Mutating a minibinder against a HypC/HybG/HupF family chaperone

The binder covers a surface formed by the target's N-terminal loop, a neighbouring sheet with its loops, and one face of a helix near the C-terminus. The target is a HypC/HybG/HupF family hydrogenase formation chaperone from Gammaproteobacteria, possibly just one domain of it, and the 86-residue minibinder meets it with its first and third helices. Every structure and outcome here is computed, not measured.

Target: MCFATPEQVVALGPGFAMIERGGERLPILLHLLDEPVGLGDWLAVQAQRYAVAKLSDGEAQELLDLYQQIDRHLLYQDGVVE

Starting binder: SNDDDDDLILILIIFKTQKSINQKVEDFLQNNDDDDDDEADELRSMIRKIIKIFSDILKQADDDQKPLIAVLKVAIRQLKANLKLI

Predicted complex (target, then binder):
């Protein structure tokens, strides 16, 4: 999916956060953010590589709900939403 | 027309637009430094116009349109991040 996805921080390191996806931890670069990141924070993650925004719990939940609605449609995609 | 369905359609258009911009930015970055300042300026101009459009939609959104508001806020931040990359 090319739109930034909500991901939750499970661990922190210098300049990066670890998020968990499919049972695997992925490092996410934080250099584009203007604010500190803590454990359990929600991030909008682009390209599985870097955070573009810190999300409130409400914003993250709205995006998660949307992706669940859209996932049924991704099986029929024509290159619009992956 | 159904307001919830109209919001979802708009959200999908926003997703499609963001996907297209992300691809253009990635393609621009992968072409190394061709020193094509005109290409970079065109892409920046396009991104700034889309930020304006999304910002105007966000400004007019009802407080009840929470999914649309969330998508617009993230899309604008993602576009601004793309500007930093080019």
């Amino acid at each position: 999916m090319c739109f930034a996805t909500p991901e939750q921080v499970v661990a922190l390191g210098p300049g990066f956060a670890m998020i968990e996806r499919g049972g695997e931890r992925l490092p996410i670069l934080l250099h584009l953010l203007d604010e500190p990141v803590g454990l359990g924070d929600w991030l909008a993650v682009q390209a599985q590589r870097y955070a573009v925004a810190k999300l409130s719990d409400g914003e993250a939940q709205e995006l998660l709900d949307l992706y669940q609605q859209i996932d049924r449609h991704l099986l029929y995609q024509d290159g619009v939403v992956e | 027309s159904n307001d919830d369905d109209d919001d979802l359609i708009l959200i999908l258009i926003i997703f499609k637009t963001q996907k297209s911009i992300n691809q253009k930015v990635e393609d621009f970055l992968q072409n190394n430094d061709d020193d094509d300042d005109d290409e970079a300026d065109e892409l920046r101009s396009m991104i700034r116009k889309i930020i304006k459009i999304f910002s105007d939609i966000l400004k007019q959104a009802d407080d009840d349109q929470k999914p649309l508001i969330a998508v617009l806020k993230v899309a604008i931040r993602q576009l601004k991040a793309n500007l930093k990359l080019i």

Mutated positions always belong to the binder, and the residues they touch belong to the target. Each trial is made on the best design so far and compared with it.

Trial 1 is Ala75→Ile, in the third helix, where the alanine rests against Phe3 of the target's N-terminal loop. The design ranks far worse, and Ala75 stays. No reliable bound structure emerges. A branched side chain may crowd Phe3 in this setting, but there are no contacts to confirm that.

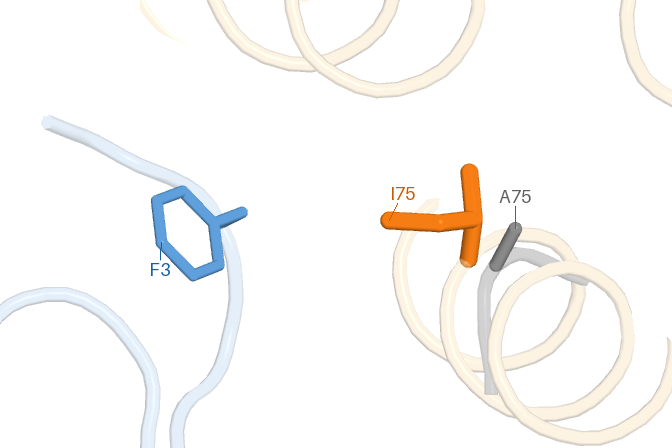
Ala75→Ile beside target Phe3, with the old side chain in gray, the new one in orange and the target in blue. In every panel, a dashed line is a polar contact in that particular model; the text follows the consensus of the predictions, so the two can differ.

Trial 2 makes Ala70→Val in the third helix. The alanine only grazes Glu59 and Glu62 on the target's helix. Predicted binding is much stronger, and Val70 is carried forward. Valine packs against both glutamates and reaches Leu63, probably filling a gap lined by the leucine and the nonpolar stems of the acidic side chains.

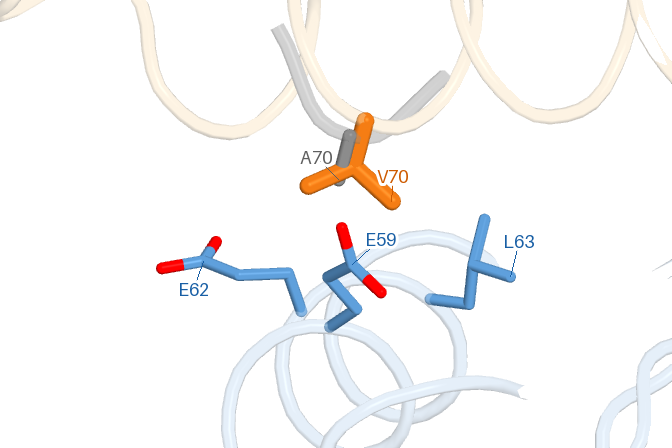
Ala70→Val with target Glu59, Glu62 and Leu63.

Trial 3 combines Phe15→Met and Glu26→Met in the first helix. Phe15 lies against Phe3, Tyr67 and Ile70, while Glu26 has no lasting contact. The modelled interface improves, and both mutations are kept. Met15 retains the phenylalanine's partners, and Met26 meets the target's Met1, as binder Lys19 and Asn22 now do. A more adaptable side chain at 15 or added nonpolar contact at 26 could be responsible; the trial cannot separate them.

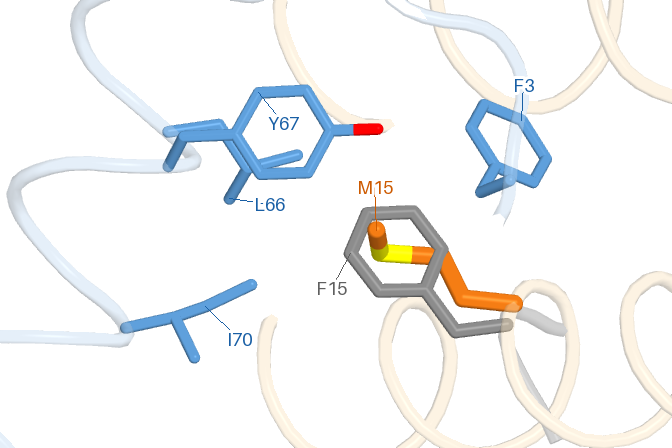
Phe15→Met with target Phe3, Leu66, Tyr67 and Ile70.

Trial 4, Gln78→Asn, shortens a third-helix residue that touches Phe3, Ala4 and Val52 and hydrogen-bonds to the Ala4 backbone. The design ranks about the same, so Gln78 remains. Asparagine reaches only Val52, and binder Met26 leaves Met1. Meanwhile binder Asn22 gains a hydrogen bond to Gln46 and Arg77 a salt bridge to Asp34, which may offset the losses.

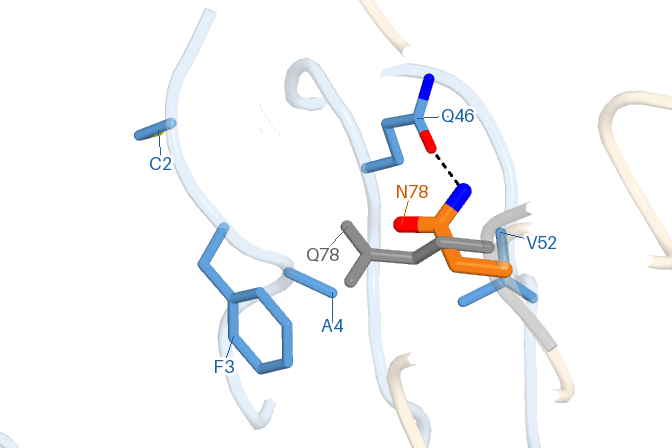
Gln78→Asn with target Cys2, Phe3, Ala4, Gln46 and Val52.

Trial 5 is Val70→Arg, replacing the valine that sits against Glu59, Glu62 and Leu63. It scores far below the best design so far and is dropped. Arginine forms salt bridges with both glutamates and still touches Leu63, but binder Lys66 loses Glu62, and Lys19 and Asn22 lose Met1. The site seems to favor a compact fit over charge pairing, perhaps because the long side chain shifts the binder.

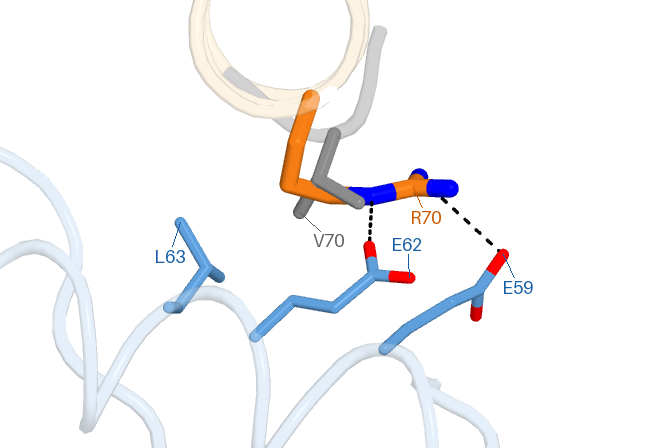
Val70→Arg with target Glu59, Glu62 and Leu63.

Trial 6 puts Ala75→Val at the alanine facing Phe3. Predicted binding is much weaker, and the mutation is set aside. As with isoleucine, the binder finds no dependable placement, suggesting that the interface as currently arranged has little room for branching here.

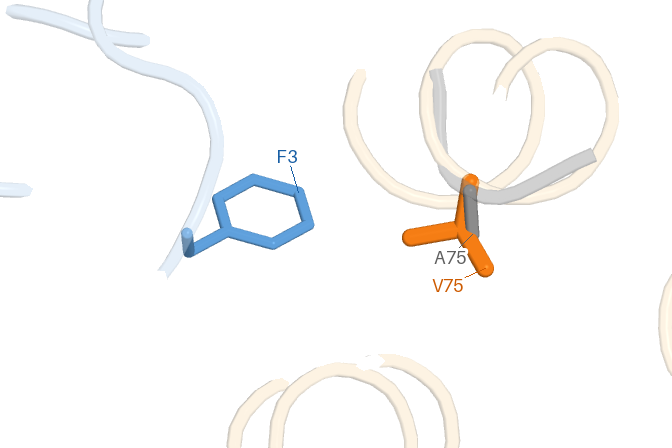
Ala75→Val beside target Phe3.

Trial 7 is Asn22→Ala in the first helix, where the asparagine touches Met1 and hydrogen-bonds to the Cys2 backbone. This design ranks better and becomes the best so far. Ala22 lies against Gln46, binder Met26 moves from Met1 to Ala47 and Tyr50, and Met15 adds Leu66. Binder Arg77 gives up Ala53, and Gln78 loses its bond to Ala4. The smaller residue probably lets the helix settle toward the target's sheet, with packing that outweighs the lost hydrogen bonds.

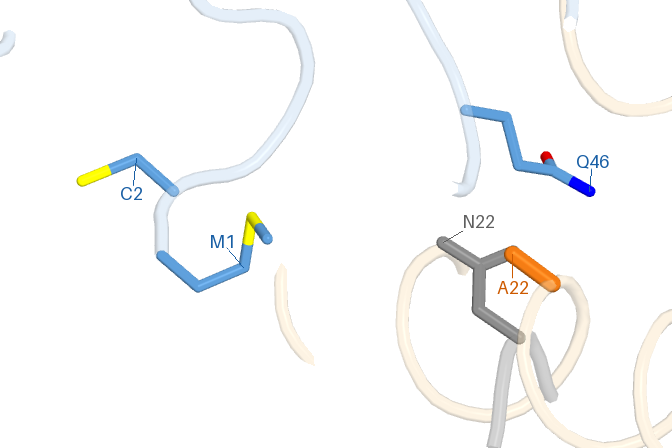
Asn22→Ala with target Met1, Cys2 and Gln46.

Trial 8 makes Lys84→Ser near the end of the third helix. The lysine lies along Leu32, hydrogen-bonds to its backbone and forms a salt bridge with Asp34. The modelled interface deteriorates sharply, so Lys84 is retained. Serine holds no stable contact, and binder Met15, Ala22 and Met26 lose Leu66, Gln46 and Ala47, respectively. New contacts, including a salt bridge from binder Lys73 to Glu59, do not compensate. Serine is presumably too short to tether this end of the helix.

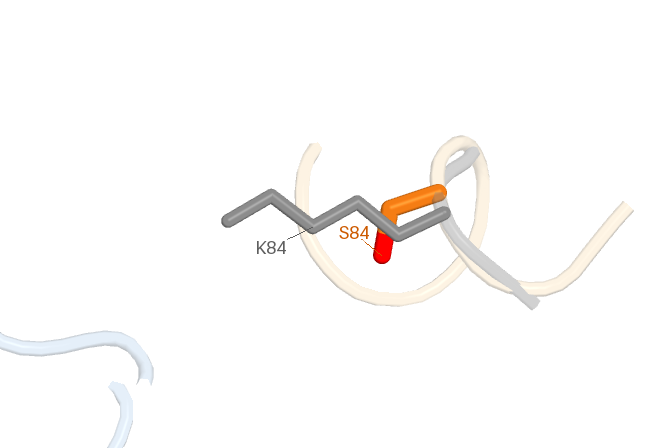
Lys84→Ser, with the earlier binder laid onto the new pose.

Trial 9 pairs Met15→Gln with Asn82→Gln. Met15 nestles among Phe3, Leu66, Tyr67 and Ile70, and Asn82, in the third helix, hydrogen-bonds to Gln46. The pair is predicted to weaken binding greatly and is discarded. No trustworthy complex results. An amide in a hydrophobic cluster could be costly, as could lengthening a hydrogen-bond partner, but neither mutation can be blamed alone.

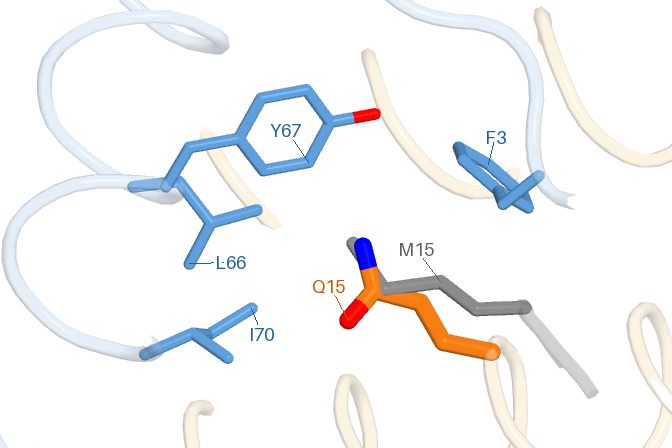
Met15→Gln with target Phe3, Leu66, Tyr67 and Ile70.

In trial 10, Val71→Tyr enlarges another third-helix residue that contacts Phe3. The design ranks far worse, and Val71 stays. Tyrosine lies on Leu63 and Leu66 instead of Phe3. Binder Val74 picks up Leu63, but Met15 loses Leu66 and Ala75 loses Phe3. The ring likely competes with its neighbours for space and loosens their fit around Phe3.

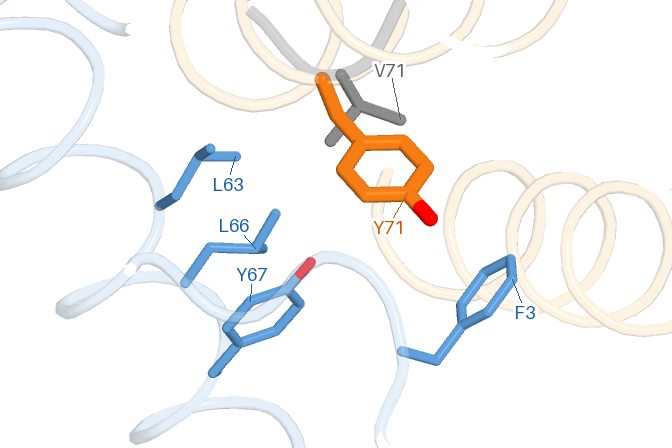
Val71→Tyr with target Phe3, Leu63, Leu66 and Tyr67.

Trial 11 combines Ala22→Leu and Arg77→Lys. Ala22 touches Gln46, while Arg77, in the third helix, hydrogen-bonds to the Lys54 backbone and pairs with Glu59. Predicted binding is essentially unchanged, and neither mutation is adopted. Leu22 only brushes Cys2 and Gln46, and Lys77 rests on Ala53 without arginine's polar links. Binder Met15 loses Leu66, and Met26 loses Ala47 and Tyr50. New hydrogen bonds from binder Gln78 to the Ala4 backbone and Gln46 may balance this.

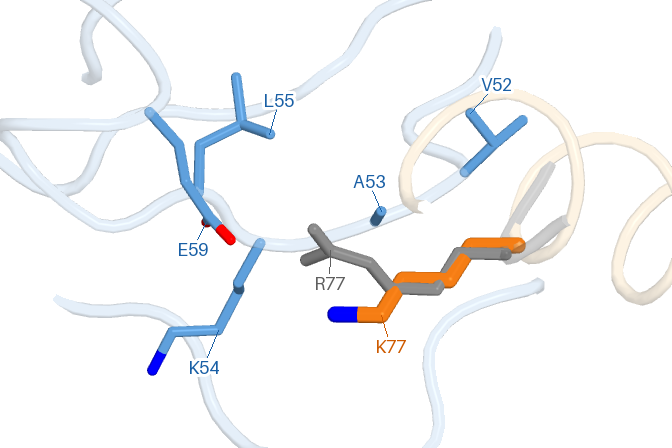
Arg77→Lys with target Val52, Ala53, Lys54, Leu55 and Glu59.

Trial 12 repeats Ala75→Val, now on the design carrying Ala22, with Ala75 still against Phe3. It scores level with the best design so far and is not kept. Valine makes no persistent contact, binder Gln18 and Val74 lose Phe3, and Val74 gains Leu63. Only Asn22→Ala distinguishes this design from that of trial 6. Freeing the target's N-terminal loop from Asn22 may let Phe3 move aside, though the contacts do not prove it.

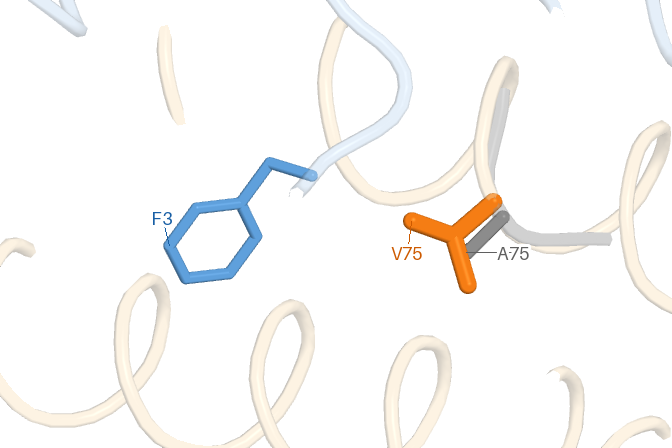
Ala75→Val in the Ala22 design, beside target Phe3.

Trial 13 is Lys84→Pro, at the lysine that engages Leu32 and Asp34. Predicted binding is far weaker, and the lysine stays. Proline makes no lasting contact, and the same first-helix contacts vanish as with serine, although binder Leu8 gains Gln69 and Gln78 bonds to the Ala4 backbone. Proline may also distort the helix, but the shared result points to loss of lysine's reach and charge.

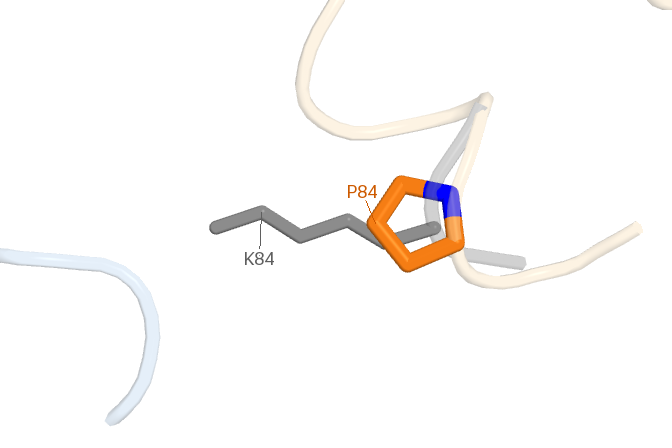
Lys84→Pro, with the earlier binder laid onto the new pose.

Trial 14, Ala75→Tyr, places an aromatic ring where alanine meets Phe3. The ranking hardly moves, and Ala75 is retained. Tyrosine hydrogen-bonds to Tyr67, binder Lys19 gains Phe3, and Gln78 bonds to Gln46. Val74 trades Phe3 for Leu63, and Met15 loses Leu66. With Ala22 present, the interface appears able to rearrange around a larger residue here, without net benefit.

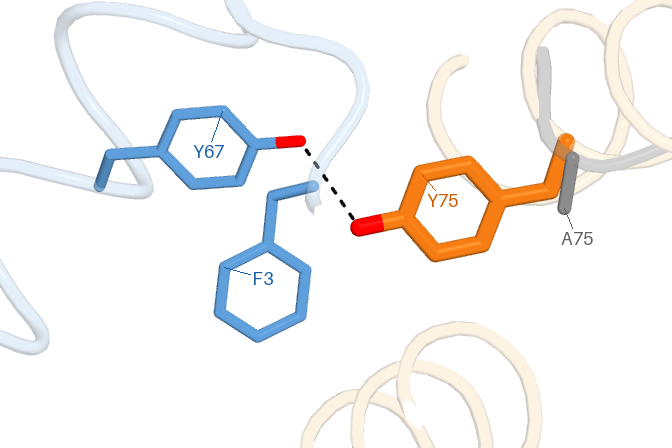
Ala75→Tyr with target Phe3 and Tyr67.

Trial 15 makes Gln78→Met. The glutamine now touches Phe3 and Val52 and has no hydrogen bond to the target. The mutation is predicted to strengthen binding and is carried forward. Methionine keeps those partners and adds Ala4. It probably suits this nonpolar pocket by preserving glutamine's reach without its amide, whereas asparagine was both shorter and still polar.

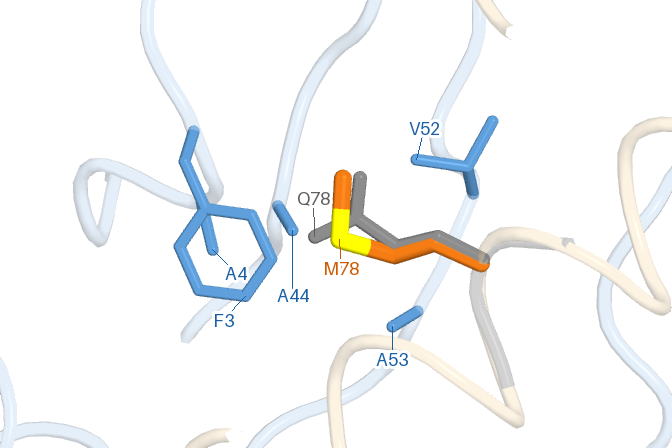
Gln78→Met with target Phe3, Ala4, Ala44, Val52 and Ala53.

Trial 16 is Leu8→Phe, early in the first helix, where leucine lies against Ile70 and His73. The design ranks about the same, so Leu8 stays. Phenylalanine keeps these contacts and adds Gln69, suggesting that this edge has room for a ring but gains little from one.

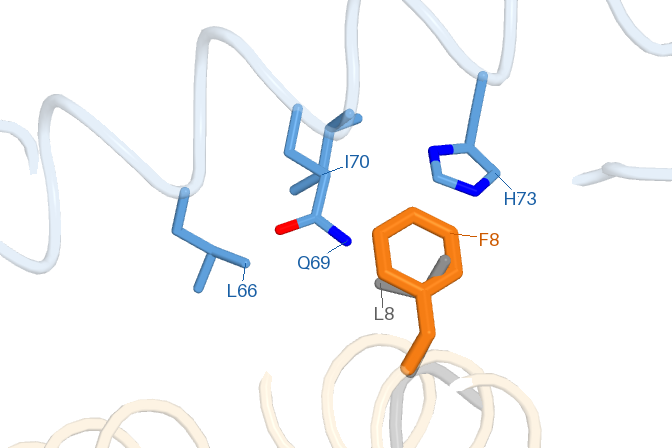
Leu8→Phe with target Leu66, Gln69, Ile70 and His73.

The best design overall comes from trial 15 and carries Phe15→Met, Asn22→Ala, Glu26→Met, Ala70→Val and Gln78→Met. It ranks far better than the start, and its interface is predicted with confidence.

Final binder: SNDDDDDLILILIIMKTQKSIAQKVMDFLQNNDDDDDDEADELRSMIRKIIKIFSDILKQADDDQKPLIVVLKVAIRMLKANLKLI

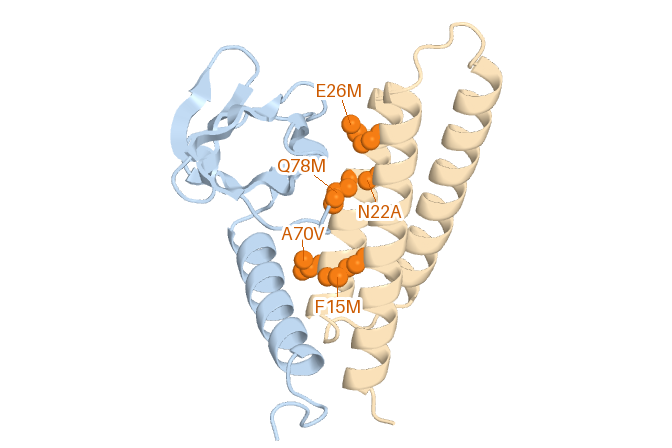
The final complex, with the target in pale blue, the binder in pale orange and side chains that differ from the start as orange spheres.

The predictions favor a close, mostly nonpolar fit around the target's Phe3, supplied by binder Met15, Gln18, Val71, Val74, Ala75 and Met78. Position 78 does best with a long hydrophobic side chain, and position 70 with a compact one against Glu59, Glu62 and Leu63. Binder Leu8, Ile11 and Leu12 cover more of the target's helix, while a small residue at 22 accompanies Met26 packing on Ala47 and Tyr50. Among the polar contacts, the clearest preference is for long, positive Lys84 reaching Leu32 and Asp34. Binder Arg77 and Asn82 add links to the Lys54 backbone, Glu59 and Gln46, but neither was tested alone.

The predictions disfavor arginine at 70 despite the nearby acids, tyrosine at 71, serine or proline at 84, and glutamines at 15 and 82 together. Alanine is the safest choice at 75, where larger residues are heavily penalized in designs with Asn22 and merely tolerated in those with Ala22.